Side-chain changes in an antibody Fv against a DUF1990 protein

The target was a DUF1990 domain-containing protein from Actinomycetota: MEVRMGDWLAMSVDDSYQRGLDGALPAWHHRERHSIHVEATPERALAAALEVRAAEMPLVRALFRLRGLRPDSGGTLLEAMRKDGFEHHADGVYVAIGRPWTPSGGLRPAADFAAFDEPGFAKMALEFRAVPERDGSRLETETRVFLTNAAARRRFARYWLVVRPFSGLVRRSWLTAARKRAETRRPRL

The starting Fv, with its heavy chain (HC) and light chain (LC) each numbered sequentially, was: VH: QVHLEESGGGLVKPGGSLRLSCVASGFGYFFSTQSWIRQAPGKGLEWLSYILTFPPLTSNADSMKGRFTISRDNARSSLYLQVHSLRVEDTAVYYCARMGGYDKEEGGRIYHWGQGTLVTVSS VL: QSALTQPPSASGTPGQRVTISCSGSSSNIRDDDVHWYQQLPGTAPKLLIYSNNKRESGVPDRFSGSRSGTSASLAISGLRSEDEADYYCAADDEDLGLMVFGTGTKVTVL

Here is the predicted structure of the unmutated complex.
């Protein structure tokens, strides 16, 4: 299994130019990236991504036959992910530690995420990021997964073959909902 | 606080059917699982099946052999177990349980069980 | 034939230490977390130990768990009459893609 590293020039700019995921999980075995063009500022696009609700994702609703699928309090997909073990790490970055290939999930607290090295786990990091692009912005999402030993790598790879299509579907649906939210005008102030 | 409550048990003749229900609340809906577990009188625990909240994938024990179907209605926070072609050996207390999910200090595991619903299969 | 095997019974007098073994395999206990459940008579099972050695909220520290190789152990120190119950280990099994329970151990306080 090949380890990939986030990269920056070997110059002295590392301290002042640290991407969220590069700080949280610089090495990974698996990476999933999606992006969409949004006709809105980067700030508005990012805020919209963090505010998406499950009800705004028609494909997720159809998949579950989801009349009324929402956790009533909080309501956002991000809040649901926090209940599922993702912890806020930095602006736009969320992290989790567990064994997602197991029925119990094997979750561990992620407060000391960078230092966590127990064998048999997946370290997972998710980022939403938006950058300027002609006529708006490019809203990006990236997930990185680092497996803490060879057994975890094999088990996650097997699990991922089954789950990857659903993850991709959810990610694309999330970005589409974020675009719609960001491009819908708020009442004028 | 997670709360689980089973219902739908009762007395049934061999060959009959029942639908067991479990109302469950207080958990996230990604990366957690709900399960059915049973215990025959005087016997140990037998894990029957689970369903992931999302994606809605299921896994079943071999003992179910297509007679048991697990499903979930996220809108009603409910888990169901449809039981067909009941046999006397299916007499048991059926428990609904939550596995996975996140508690900051406790992590993932099976940590909530309902009180159970009794199914008696007798002629 | 269960994937996780426990002794059918264990006993002790108040104040003694009782241990319960759970024997599994490389597809479960070696690489996955072990959990322990207490079932008092007439009640649903209740989580005691999760992730091998972590106590559930409200569980006294006289309960402890460990895992080594393909085996796990639950220890009850300072045995009390309220500890009389059935005890089950459980673990994810990676070959089966399921969680499995141990065969159960009845603890008797003499």
């Amino acid at each position: 299994m090949e380890v990939r590293m986030g990269d920056w020039l070997a110059m002295s700019v590392d301290d002042s130019y640290q991407r969220g995921l590069d700080g949280a999980l610089p090495a990974w075995h698996h990476r999933e990236r999606h992006s969409i063009h949004v006709e809105a500022t980067p700030e508005r696009a990012l805020a919209a991504a963090l505010e998406v609700r499950a009800a705004e994702m028609p494909l997720v609703r159809a998949l579950f036959r989801l009349r009324g699928l929402r956790p009533d309090s909080g309501g956002t997909l991000l809040e649901a992910m926090r209940k599922d073990g993702f912890e806020h790490h930095a602006d736009g970055v969320y992290v989790a530690i567990g064994r997602p290939w197991t029925p119990s999930g094997g979750l561990r607290p992620a407060a000391d995420f960078a230092a966590f090295d127990e064998p048999g786990f997946a370290k997972m990091a998710l980022e939403f990021r938006a950058v300027p692009e002609r006529d708006g912005s490019r809203l990006e999402t990236e997930t990185r997964v680092f497996l803490t030993n060879a057994a975890a790598r094999r088990r996650f790879a097997r699990y991922w073959l089954v789950v990857r299509p659903f993850s991709g579907l959810v990610r694309r649906s999330w970005l589409t909902a974020a675009r719609k939210r960001a491009e819908t005008r708020r009442p004028r102030l | 606080q997670v709360h689980l409550e089973e219902s739908g048990g009762g007395l049934v003749k061999p060959g009959g059917s029942l639908r067991l229900s479990c109302v469950a609340s207080g958990f996230g809906y990604f990366f957690s699982t709900q399960s059915w577990i049973r215990q025959a009188p005087g016997k140990g625990l037998e894990w029957l099946s689970y369903i992931l909240t999302f994606p809605p994938l299921t896994s079943n024990a071999d003992s179910m052999k297509g007679r048991f179907t697990i499903s979930r209605d996220n809108a009603r926070s409910s888990l169901y177990l449809q039981v067909h072609s009941l046999r006397v050996e299916d007499t048991a207390v059926y428990y609904c349980a939550r596995m996975g999910g996140y508690d900051k200090e406790e992590g993932g595991r099976i940590y909530h069980w309902g009180q159970g619903t009794l199914v008696t299969v007798s002629s | 034939q269960s994937a996780l095997t426990q002794p059918p019974s264990a006993s002790g007098t108040p104040g003694q230490r009782v241990t319960i073994s759970c024997s599994g395999s490389s597809s479960n206990i070696r690489d996955d977390d072990v959990h322990w459940y207490q079932q008092l008579p007439g009640t649903a099972p209740k989580l005691l130990i999760y992730s091998n050695n972590k106590r559930e909220s409200g569980v006294p520290d006289r309960f402890s768990g460990s895992r080594s190789g393909t085996s796990a152990s639950l220890a009850i120190s300072g045995l009390r009459s309220e500890d009389e119950a059935d005890y089950y280990c459980a673990a994810d099994d990676e070959d089966l893609g399921l969680m499995v329970f141990g065969t159960g151990t009845k603890v008797t306080v003499l």

All structures and outcomes described here were computed, and none was tested experimentally.

The first variant, K to I at HC position 104, gave a predicted loss in affinity. The lysine had only grazed target E87, but without it the binder could not be placed reliably, perhaps because its positive charge suited that acidic neighbour.

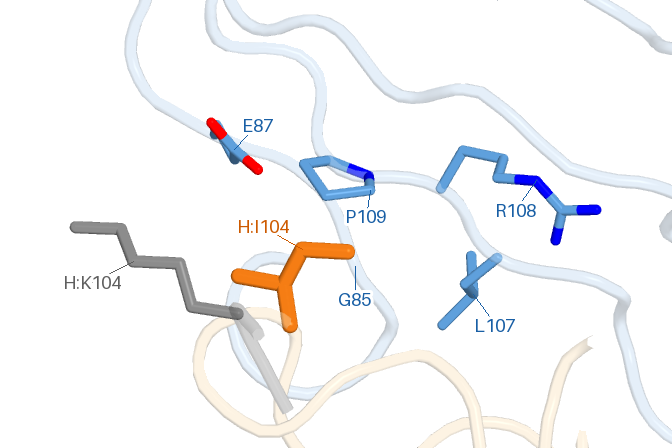
K to I at HC 104, with the old side chain gray, the new one orange and target residues, including E87 and R108, blue. Throughout, dashed lines are the polar contacts of just the one model drawn; a bond that most other predictions lack is treated as absent in the text.

The binder with Y to G at HC position 29 was predicted to outbind the starting design and was carried forward. The CDR-H1 tyrosine had rested against target A54 and A80, whereas glycine merely brushed target D84. Removing the ring may have let the binder settle differently: the pose shifted, HC P56 reached target F166, and LC D31 gained a backbone hydrogen bond to target R99.

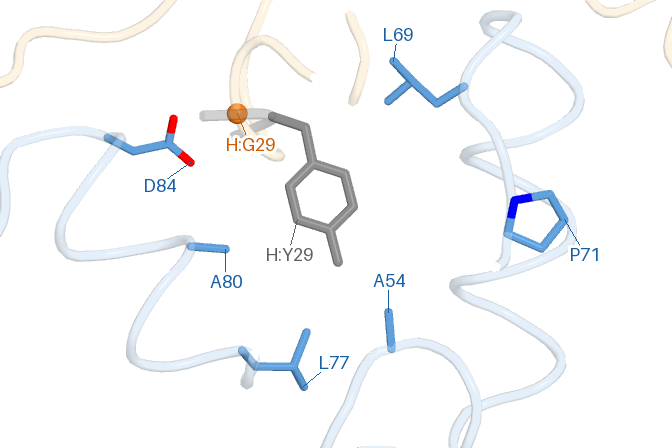
Y to G at HC 29, near target A54, A80 and D84.

Changing S to F at HC position 32, D to H at LC 32 and E to D at LC 94 sharply reduced predicted binding. No dependable pose emerged. LC E94 had formed a salt bridge with target R155, which the shorter aspartate might not reach, although the other changes could also have been responsible.

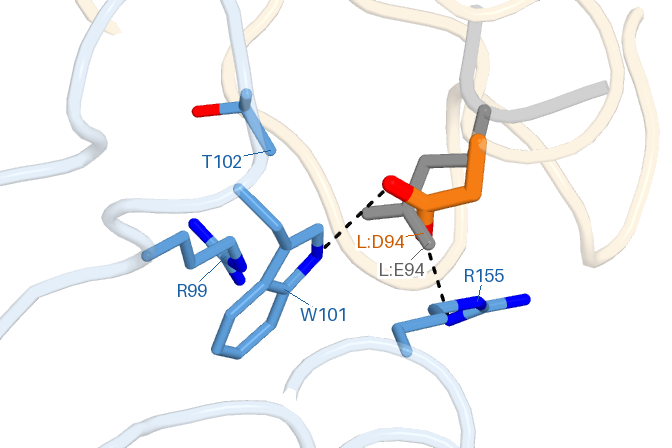
E to D at LC 94, near target W101, T102 and R155.

With HC changes of F to I at position 30, F to Y at 31, Y to Q at 102 and D to W at 103, the modelled grip was looser. The binder adopted a different pose. HC 30 lost its packing against target F64, L77 and A80, while HC 102 moved from target K83 and L107 to R70. New packing by the tryptophan evidently did not compensate.

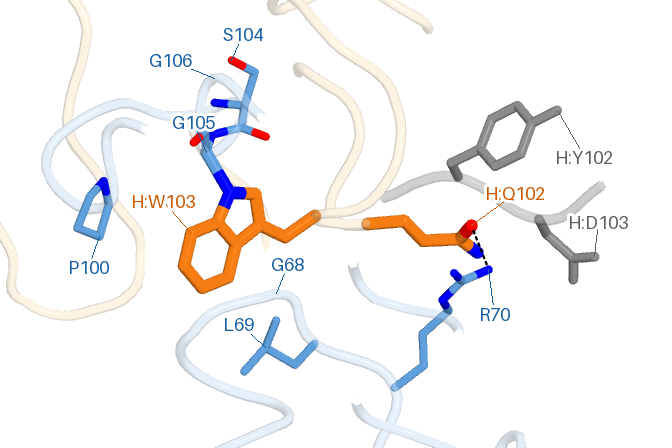
Y to Q at HC 102 and D to W at HC 103, near target L69, R70 and P100, with the old binder overlaid on the new pose.

A variant combining P to R at HC position 55, R to L at HC 98 and D to N at LC 33 showed a large loss in computed affinity. Its placement was uncertain. Plausibly, neutralising LC D33 removed its salt bridges to target R99 and R108, while arginine suited the hydrophobic target V163 and F166 less well than proline had.

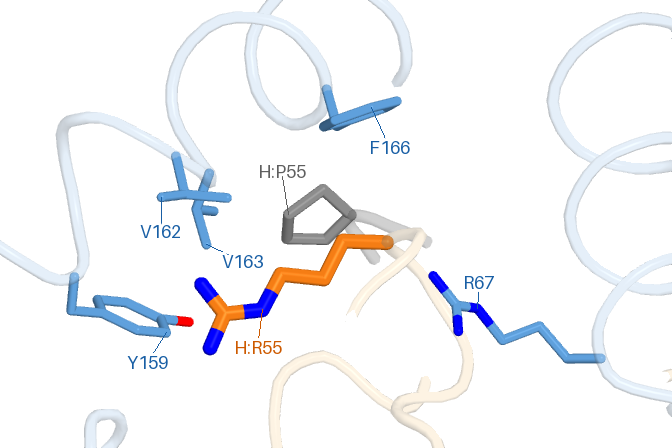
P to R at HC 55, near target V163 and F166.

The binder with HC changes of F to L at position 31, T to V at 53, P to T at 55 and M to I at 99 was predicted to outbind the best design so far, and replaced it. HC L31 retained the contacts with target D84, and HC I99 packed against target S104. HC V53 and T55 both gained backbone hydrogen bonds to target R67, possibly outweighing the proline's lost packing. No single change could be credited.

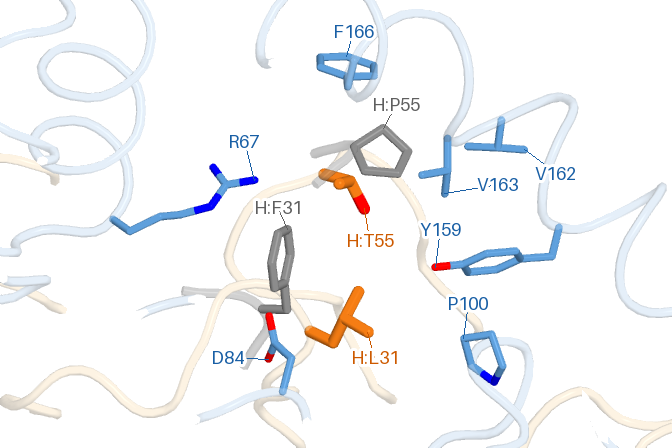
F to L at HC 31 and P to T at HC 55, near target R67, D84 and F166.

The predicted effect of T to V at HC position 33 was neutral, and the change was not retained. Valine, similar in shape but nonpolar, turned a glancing contact with target P103 into packing, apparently too little to matter alone.

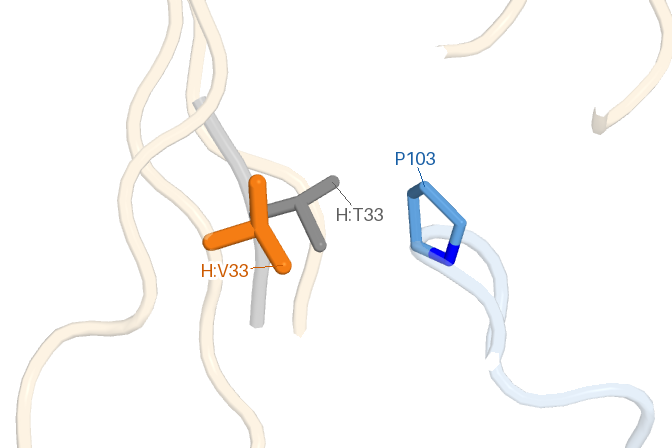
T to V at HC 33, beside target P103.

After HC changes of F to S at position 27, F to V at 30 and S to T at 32, the computed grip was far looser. The phenylalanines had together covered target F64, S73, G74, L77 and A80. In the shifted pose none of the replacements held a steady contact, suggesting that this helical surface needed large side chains.

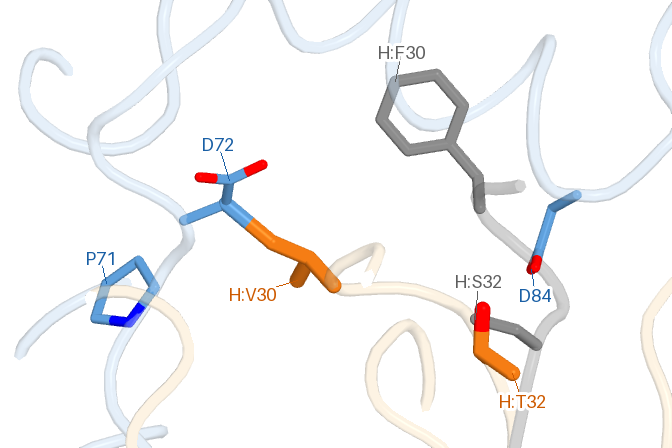
F to V at HC 30 and S to T at HC 32, near target P71, D72 and D84, with the old binder overlaid on the new pose.

Combining G to D at HC position 29, L to Q at HC 52, I to F at HC 99 and D to Q at LC 33 brought a large predicted loss in affinity. LC Q33 still touched target R99 but could not replace the salt bridges to it and R108. The pose also shifted, drawing HC F27 away from target F64 and A80.

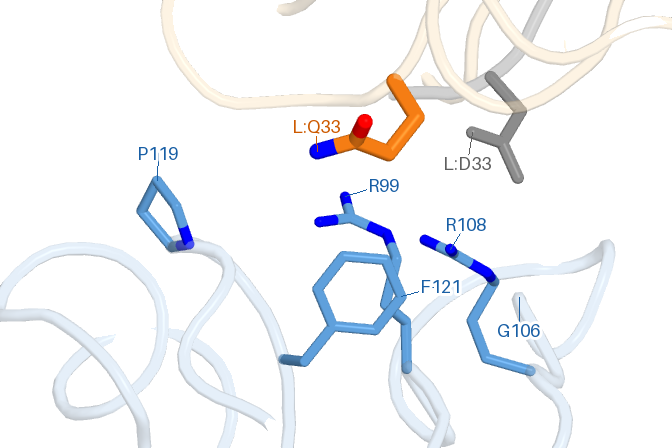
D to Q at LC 33, near target R99, R108 and F121.

The binder with F to W at HC position 30, D to F at LC 31, D to L at LC 92 and E to W at LC 94 fell far below the best design so far in predicted binding. No reliable pose was found. The hydrophobic LC replacements could reproduce neither the salt bridges to target R155 nor the side-chain hydrogen bonds to target W101, T102 and S104, a likely cause.

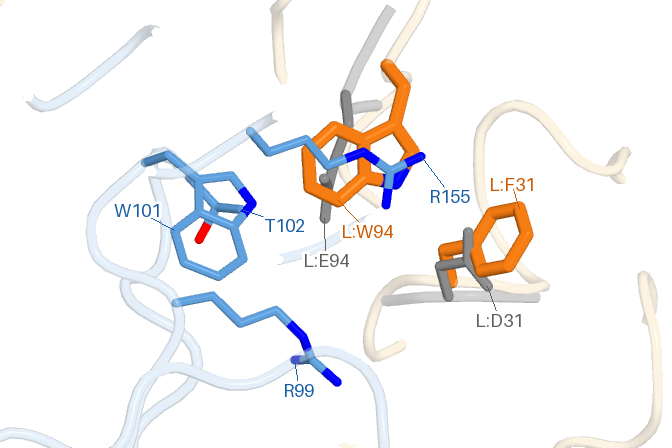
E to W at LC 94 and D to F at LC 31, overlaid on the earlier pose near target R99 and R155.

Changing F to W at HC positions 27 and 30, Y to F at HC 102 and K to R at LC 54 had an essentially neutral effect on modelled binding, and the variant was set aside. The tryptophans reached further, to target residues including A54, V60 and W174. HC F102 kept its backbone bond with target K83 but lost its packing and the hydrogen bond to target E87, so gains and losses may have cancelled.

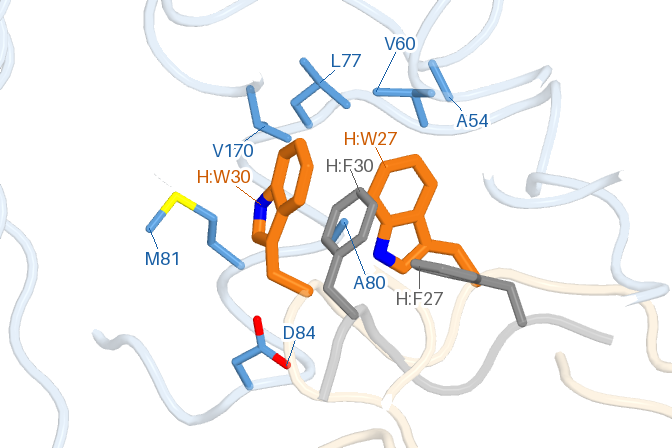
F to W at HC 27 and 30, near target A54, V60, L77 and A80.

With T to Y at HC position 33, Y to D at HC 102 and S to E at LC 51, the predicted grip was much looser. HC Y33 packed against target P103, but HC D102 gave up the tyrosine's contacts with target K83, G85, E87 and L107. A short acidic side chain was probably ill suited beside that glutamate.

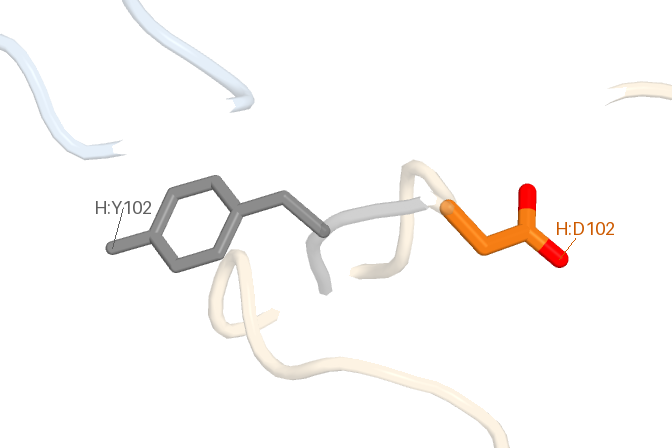
Y to D at HC 102, with the old binder overlaid on the new pose and no target residue near enough to draw.

The variant with HC changes of F to I at position 27, G to D at 29 and L to I at 57 showed a large drop in computed affinity. HC I57 preserved the packing against target Y159 and V162, so CDR-H1 seemed the likelier cause. There, HC I27 no longer covered target F64 and A80, and HC F30 lost target L77.

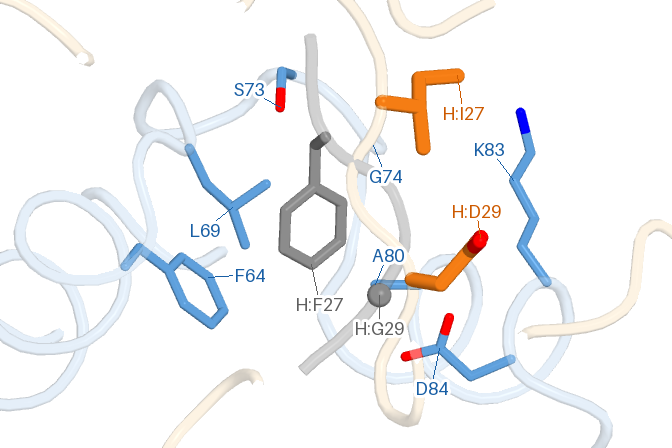
F to I at HC 27 and G to D at HC 29, near target F64, A80 and K83.

The binder with G to L at HC position 101 roughly matched the best design so far in predicted affinity and was not kept. Like glycine, leucine only skimmed target K83, so its extra bulk found nothing to pack against.

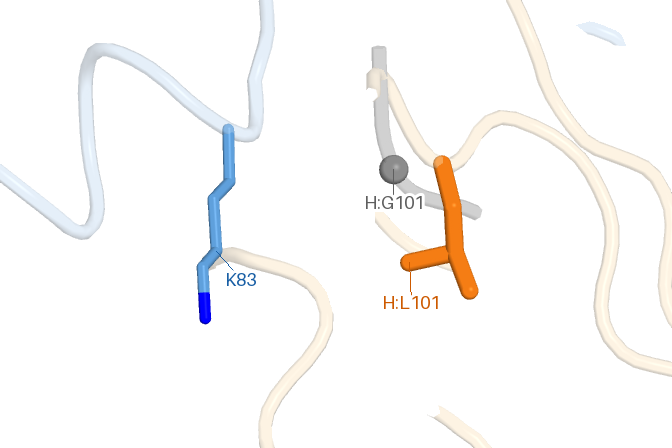
G to L at HC 101, beside target K83.

The computed effect of F to L at HC position 54 was neutral, and phenylalanine stayed. Leucine maintained the packing against target L63 and F64 and added F166, suggesting that hydrophobicity mattered more here than an aromatic ring.

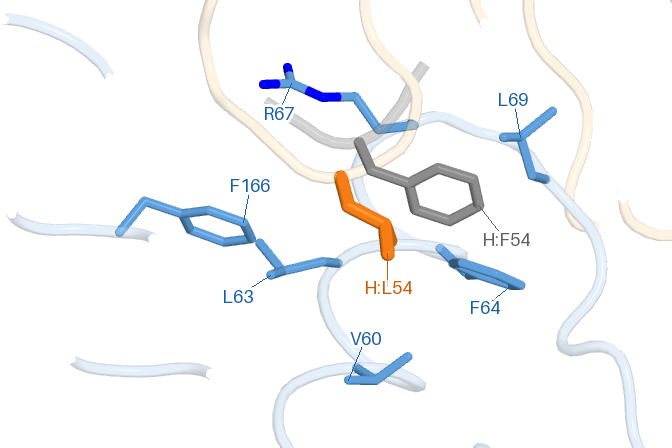
F to L at HC 54, near target L63, F64 and F166.

With T to V at HC position 33, L to R at HC 52 and G to D at LC 97, the modelled grip was tighter, and the changes were kept. Where leucine had made little contact, HC R52 hydrogen-bonded to the backbone of target P100 and T102. HC V33 packed against target P103 but had been neutral alone. The arginine was thus a plausible contributor, although it was never separated from the valine or from LC D97, which grazed target W101.

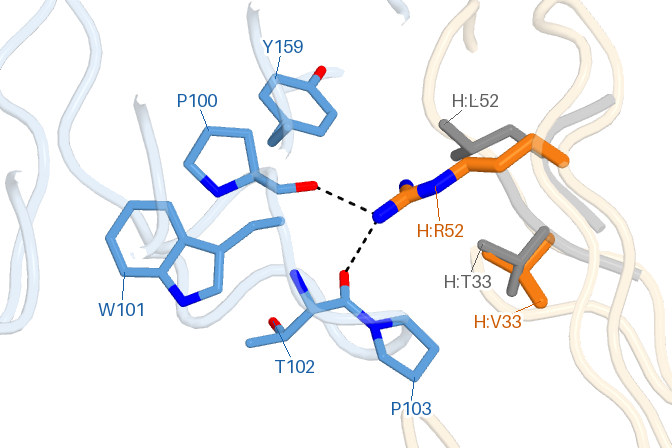
L to R at HC 52 and T to V at HC 33, near target P100, T102 and P103.

This variant was the best overall, predicted to bind far better than the starting design, with moderate confidence in its interface: VH: QVHLEESGGGLVKPGGSLRLSCVASGFGGFLSVQSWIRQAPGKGLEWLSYIRVFTPLTSNADSMKGRFTISRDNARSSLYLQVHSLRVEDTAVYYCARIGGYDKEEGGRIYHWGQGTLVTVSS VL: QSALTQPPSASGTPGQRVTISCSGSSSNIRDDDVHWYQQLPGTAPKLLIYSNNKRESGVPDRFSGSRSGTSASLAISGLRSEDEADYYCAADDEDLDLMVFGTGTKVTVL

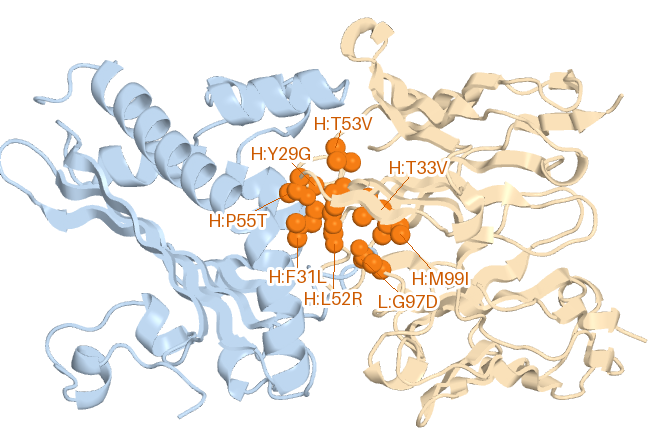
The final complex, with the target pale blue, the binder pale orange and side chains that differ from the start as orange spheres.

Taken together, the predictions favored large aromatic residues at HC 27 and 30 against the target's helical surface around F64, L77 and A80, with glycine at HC 29 and a hydrophobic residue at HC 54. They also favored an aromatic ring at HC 102 near target K83, and acidic residues at LC 31, 33, 92 and 94 to meet target R99, R108 and R155 and the hydroxyls of target T102 and S104. Backbone hydrogen bonding from CDR-H2 to target R67 and an arginine at HC 52 each accompanied a predicted gain. The predictions disfavored shrinking the CDR-H1 aromatics at HC 27 and 30, neutralising the LC acids, placing aspartate at HC 29 or 102, and exchanging HC K104 for isoleucine, although most of these preferences were inferred from changes made together.